A minibinder against a peptidase M1 C-terminal domain protein

The target is a peptidase M1 alanyl aminopeptidase C-terminal domain-containing protein from Halothiobacillaceae, and the sequence used here may be a single domain of it. Its site is built from helices and neighbouring loops, where nonpolar side chains lie among polar and charged ones.

Target sequence: MLTAFEARWRHDPLVMDKWFALQAQRSDENALARVMALMEHPTFSIKNPNRVRALIGSFARINPLRFHDSSGSGYQWLADRIIELDAMNPQIAARMASVFNTWKRFDGNRAALMRGALKKIHDRPDCSADLAEITGKALGH

The starting design is a 90-residue minibinder that meets the site with its second and third helices.

Starting sequence: MHYLREAVKTIVEVVKSGNASDEEFDKAFMNLMNRLAKEYDEEKDPEKKELIFEMAKILFLILEYYDEGDEEKANEEADKLVEVFEKLVQ

All structures and binding changes described here are computed, not measured. Each mutant is made from the best design so far, called the incumbent, and compared with it.

The first mutant carries Ala56→Gly in binder helix 3, where the alanine rests against target Leu65. The replacement is predicted to weaken binding, and no reliable bound arrangement emerges. Glycine removes the contacting methyl group and tends to loosen helices, and either effect could be responsible.

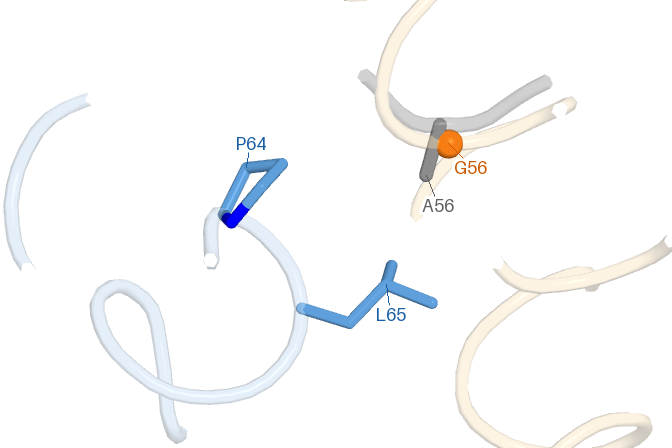
Ala56→Gly is shown near target Pro64 and Leu65, with the old side chain gray, the new one orange and target residues blue. Only one of the repeated predictions is pictured each time, with dashes for its possible hydrogen bonds; only those that persist from model to model count as bonds in the text.

Leu63→Ser, on the same helix, replaces a side chain lying against target Thr102, Arg105 and Phe106. Predicted binding weakens, and the mutant's placement is uncertain. Serine is probably too short and polar to cover the surface that leucine does.

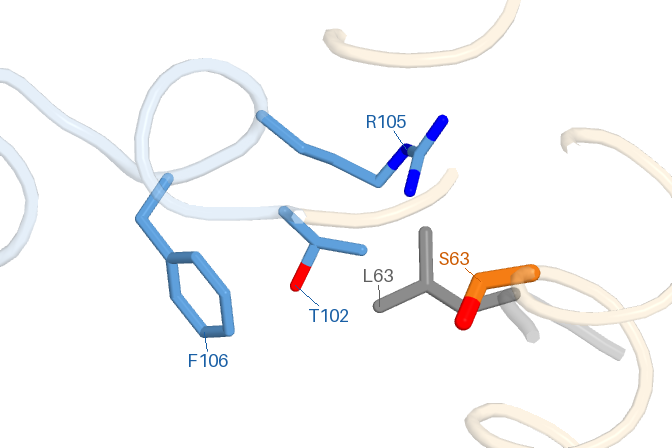
Leu63→Ser is shown with target Thr102, Arg105 and Phe106.

In binder helix 2, Asp26→Phe replaces an aspartate that lies along target Arg105 and forms a salt bridge with it. This too is predicted to weaken binding. There is no dependable structure to inspect, but loss of the charge pair is a plausible cause.

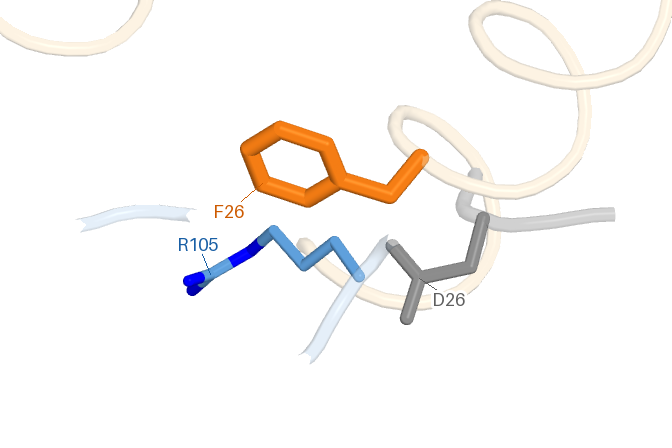
Asp26→Phe appears beside target Arg105.

Lys57→Trp alters a helix 3 residue that leans on target Ile62. Binding is predicted to weaken greatly, and the complex cannot be modelled with confidence. A rigid indole may not fit where a slender, flexible lysine does.

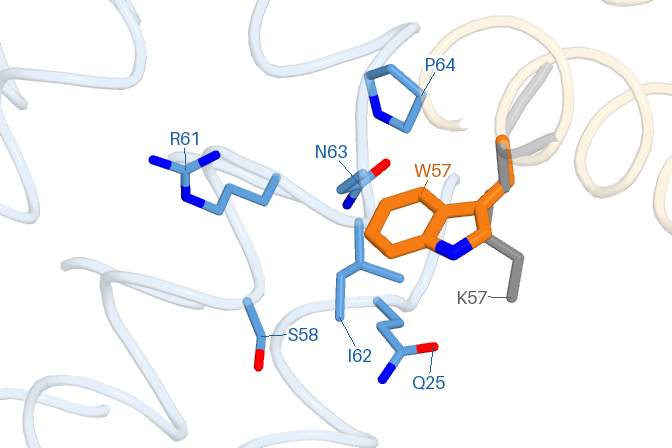
Lys57→Trp, laid onto the earlier design's pose, is shown among target Gln25, Ser58 and Arg61 through Pro64.

The next mutant combines Met33→Asn in helix 2 with Glu64→Asn in helix 3. The methionine touches target Phe106 and Arg110, while the glutamate pairs with target Arg61. Together the replacements are predicted to weaken binding, and they leave the docking uncertain. Lost nonpolar contact or lost charge could explain this, but the two cannot be separated.

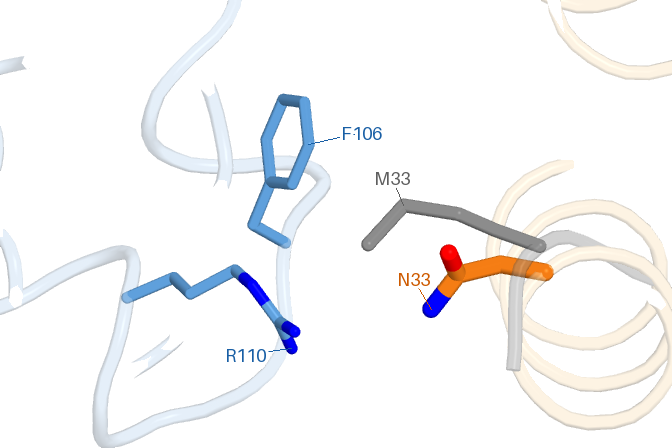
Met33→Asn, laid onto the earlier design's pose, is shown with target Phe106 and Arg110.

Tyr66→Ile removes a helix 3 ring that lies against target Arg105. Predicted binding is essentially unchanged, so the starting design remains the incumbent. Isoleucine only grazes the arginine, which suggests that the ring's contact contributes little.

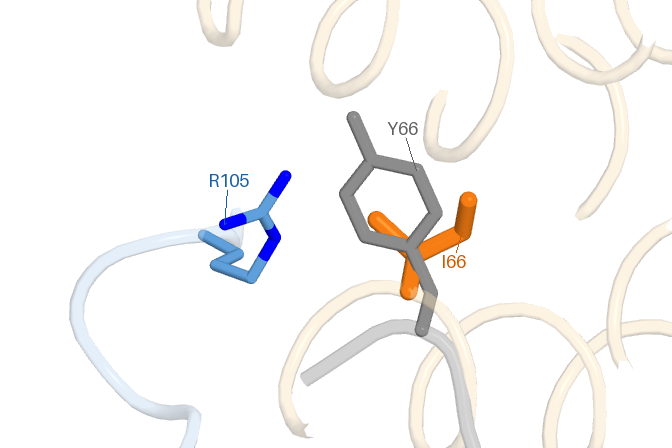
Tyr66→Ile is drawn next to target Arg105.

Phe53→Asn, also in helix 3, replaces a ring that sits against target Ser27 and Asn63. It is predicted to strengthen binding greatly, and this mutant becomes the incumbent. The asparagine hydrogen-bonds to target Ser27 and touches target Leu65, while binder Leu63 loses contact with target Arg105 and Phe106. The loop around Ser27 probably suits a polar partner better than a bulky ring that cannot satisfy its hydrogen-bonding groups.

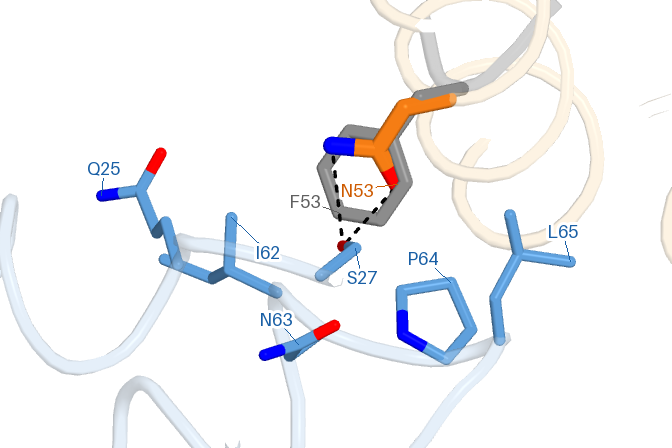
Phe53→Asn is shown with target Gln25, Ser27 and Ile62 through Leu65.

Asn53→Gln lengthens by one methylene the side chain that now meets target Ser27 and Leu65. Modelled binding holds level, and asparagine stays. Glutamine lies against Ser27, keeps a hydrogen bond to it and reaches the backbone of target Gln25 with another, but gives up Leu65. Polar character seems to matter more here than exact length.

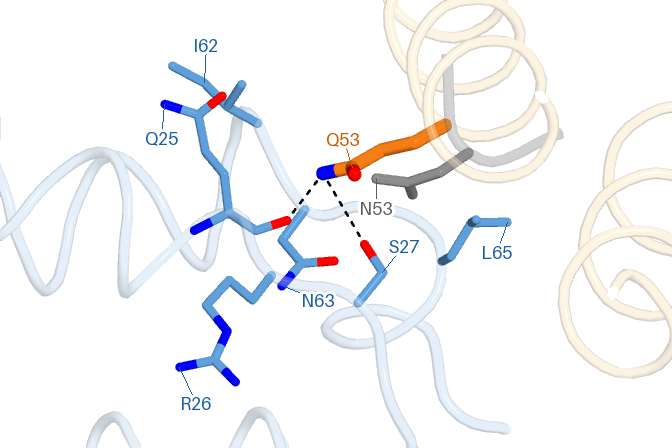
Asn53→Gln is shown with target Gln25, Arg26, Ser27, Ile62, Asn63 and Leu65.

Asp26→Tyr returns to the binder aspartate that is salt-bridged to target Arg105. A large weakening of binding is predicted. Tyrosine still lies against the arginine and hydrogen-bonds to it, while binder Asn53 slips off target Leu65. As with phenylalanine, the likely problem is the missing negative charge, for which a neutral hydrogen bond appears a poor substitute.

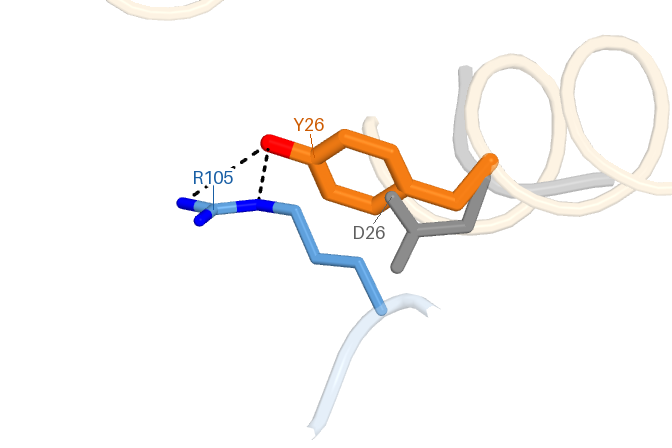
Asp26→Tyr appears beside target Arg105.

Asp26→Pro puts a compact, cyclic residue in place of the same partner of Arg105. Again binding is predicted to weaken greatly. Proline hardly reaches the arginine, although binder Leu63 regains contact with it. Proline may also distort helix 2, but lost charge is common to all three replacements here and is the simplest explanation.

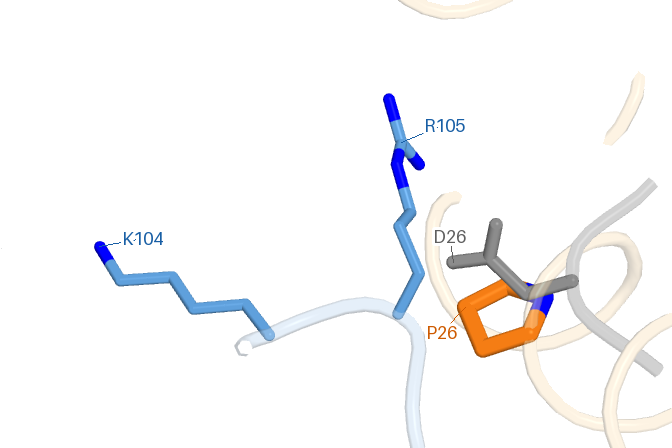
Asp26→Pro is drawn with target Lys104 and Arg105.

Farther along helix 2, Asp41→Gln exchanges an acid paired with target Arg66 for a neutral amide. The replacement is predicted to weaken binding. Glutamine finds no steady partner on the target, and renewed contact between binder Leu63 and target Arg105 does not compensate. This salt bridge also appears to help hold the complex together.

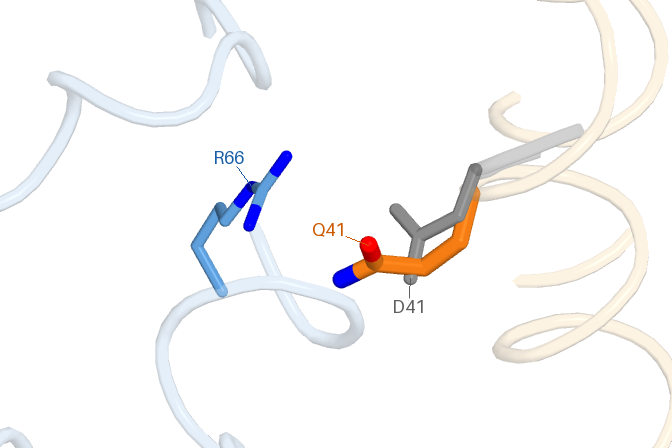
Asp41→Gln is shown near target Arg66.

Leu36→Met and Tyr66→Phe come together, the first at a helix 2 residue that just brushes target Leu65, the second at the ring against target Arg105. No appreciable change in binding is predicted, and neither is kept. Methionine remains marginal, phenylalanine preserves the ring contact, and binder Asp22 picks up a salt bridge to Arg105. The tyrosine hydroxyl seems dispensable, in keeping with the isoleucine result.

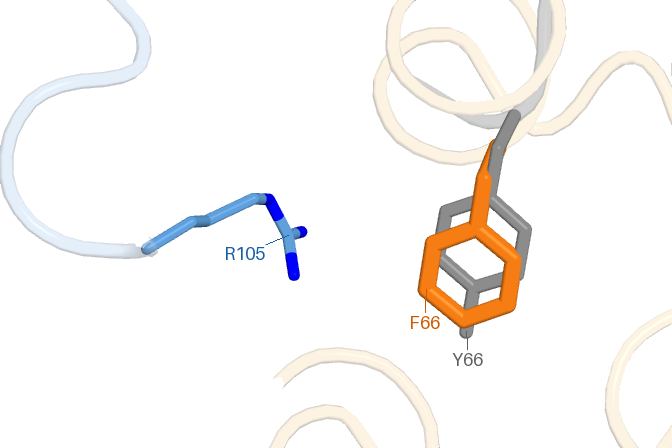
Tyr66→Phe is drawn next to target Arg105.

Ala37→Lys places a long, positive side chain on helix 2, where alanine scarcely reaches target Leu65. Predicted binding strengthens greatly, making this mutant the incumbent. Lysine settles against Leu65, although its charge lies near that of target Arg66. Elsewhere, binder Leu63 recovers target Arg105 and Phe106, and binder Asp67 gains contact with target Thr102. The lysine's hydrocarbon stem, together with closer seating of helix 3, probably outweighs the repulsion.

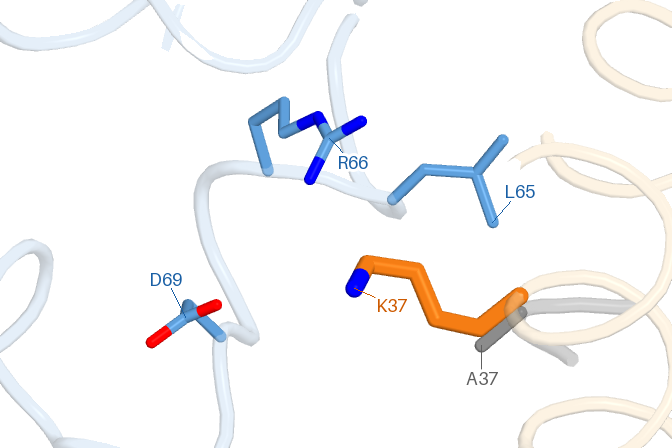
Ala37→Lys is shown with target Leu65, Arg66 and Asp69.

Asn53→Glu is next paired with Phe60→Met, both in helix 3. The asparagine hydrogen-bonds to target Ser27 and touches Leu65, while the phenylalanine contacts target Pro64, His68 and Phe106. The pair is predicted to strengthen binding, and both replacements pass into the incumbent. Glutamate lies against Ser27 and hydrogen-bonds to its backbone, and methionine retains only Pro64. Binder Lys37 gains contact with target Arg66, whereas binder Met33 leaves target His68, Phe106 and Arg110. The backbone hydrogen bond may help, but the contacts do not clearly explain the gain, and neither replacement can be credited alone.

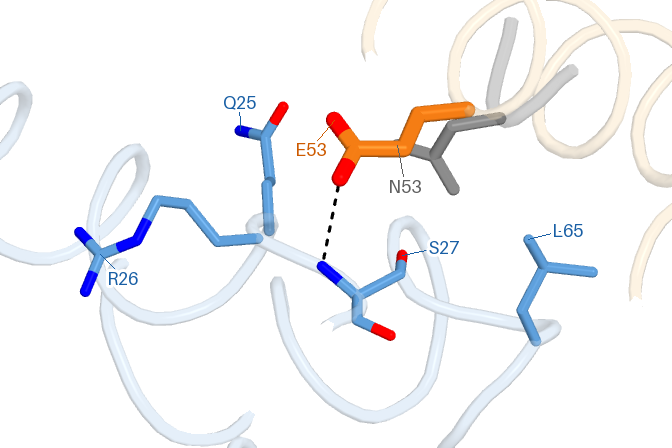
Asn53→Glu is shown with target Gln25, Arg26, Ser27 and Leu65.

Ile52→Leu shifts the branch point of a helix 3 side chain that only skims target Leu65. Binding is predicted to stay about the same, and the incumbent stands. Leucine is equally peripheral, which probably explains the indifference.

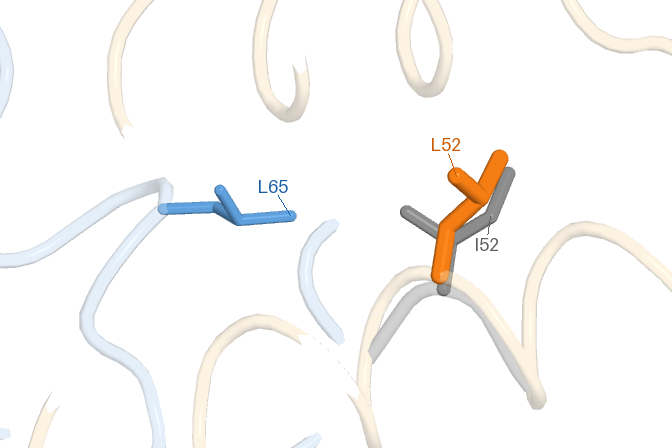
Ile52→Leu appears near target Leu65.

Phe29→Tyr and Tyr40→Phe add one hydroxyl to helix 2 and remove another. Binder Phe29 contacts target Phe106, while binder Tyr40 rests on target Ser27 and Leu65 and hydrogen-bonds to the backbone of target Asp28. The combination is predicted to weaken binding. Both rings keep their packing partners, but the bond to Asp28 disappears and binder Lys37 no longer lies against target Leu65 and Arg66, although binder Glu53 gains a hydrogen bond to Ser27. Losing a polar anchor at position 40 may be the cause, but an effect of Tyr29 cannot be excluded.

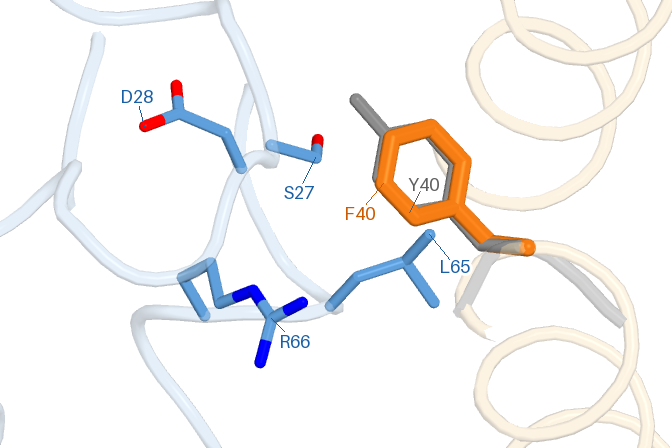
Tyr40→Phe is shown with target Ser27, Asp28, Leu65 and Arg66.

Tyr40→Asp puts a short acid in place of that same tyrosine, with its contacts to target Ser27, Asp28 and Leu65. The predicted effect on binding is neutral, so tyrosine is retained. Aspartate hydrogen-bonds to Ser27, touches Leu65 and forms a salt bridge with target Arg66. Binder Leu36 closes on Leu65, and binder Lys49 bonds to the Ser27 backbone while approaching the like charge of Arg66. Meanwhile, hydrogen bonds are lost from binder Asn34 to target Arg110 and from binder Glu53 to the Ser27 backbone. The gains and losses appear to cancel.

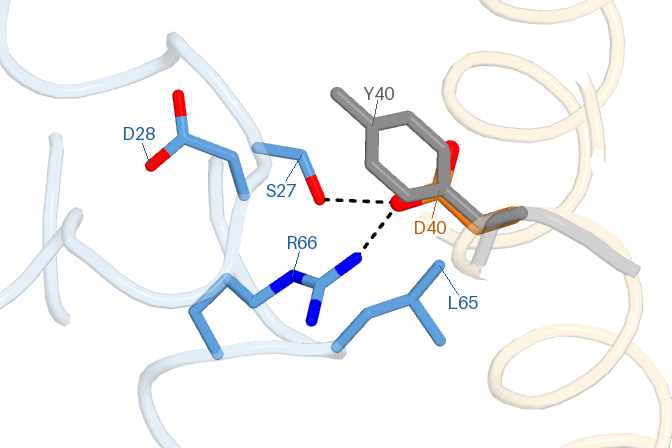
Tyr40→Asp is drawn among target Ser27, Asp28, Leu65 and Arg66.

Asp22→Glu lengthens a helix 2 acid that pairs with target Arg105. Predicted binding remains much as before, and the replacement is not adopted. Glutamate keeps the salt bridge, suggesting that either length of acid serves.

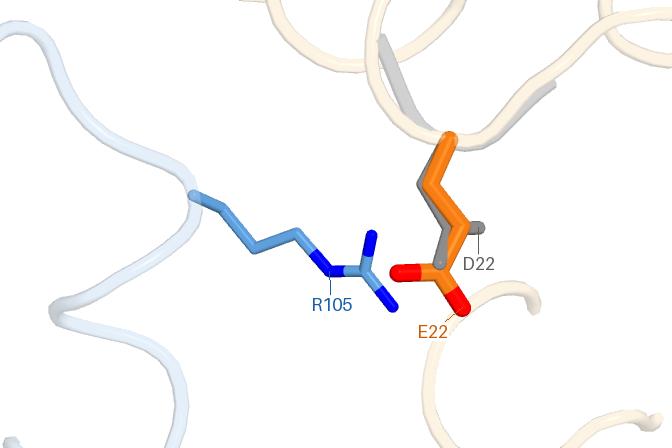
Asp22→Glu appears beside target Arg105.

The best design overall differs from the start by Ala37→Lys, Phe53→Glu (by way of asparagine) and Phe60→Met. It is predicted to bind far more strongly than the starting design, and its interface is modelled with confidence.

Final sequence: MHYLREAVKTIVEVVKSGNASDEEFDKAFMNLMNRLKKEYDEEKDPEKKELIEEMAKILMLILEYYDEGDEEKANEEADKLVEVFEKLVQ

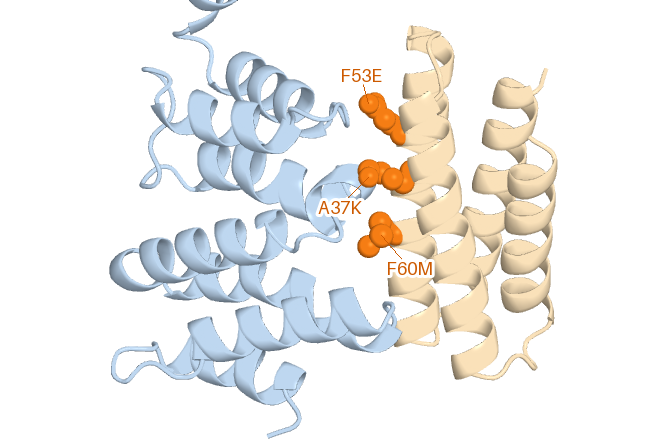
The whole final complex is shown with the target pale blue, the binder pale orange and the side chains that differ from the start as orange spheres.

Against this target, the predictions favor acids facing the arginines. Binder Asp26, opposite target Arg105, is the clearest case, followed by binder Asp41 opposite target Arg66. Binder Asp22 and Asp67 also pair with Arg105, though neither charge is tested by removal. Beside the target's Ser27 loop, the predictions favor a hydrogen-bonding side chain at binder position 53, such as asparagine, glutamine or, alongside Met60, glutamate. Position 40 accepts tyrosine or aspartate, both of which make polar contacts there.

Nonpolar contact complements these pairings. The favored binder residues are Lys37 and Ala56 against target Leu65, Lys57 against target Ile62, and Leu63 against target Thr102, Arg105 and Phe106. Binder Phe29 and Met30 also cover Phe106, while positions 36, 52 and 66 tolerate the nonpolar replacements tried. The predictions argue against neutralizing binder position 26 or 41, placing phenylalanine at 53 or tryptophan at 57, and trimming position 56 to glycine or 63 to serine.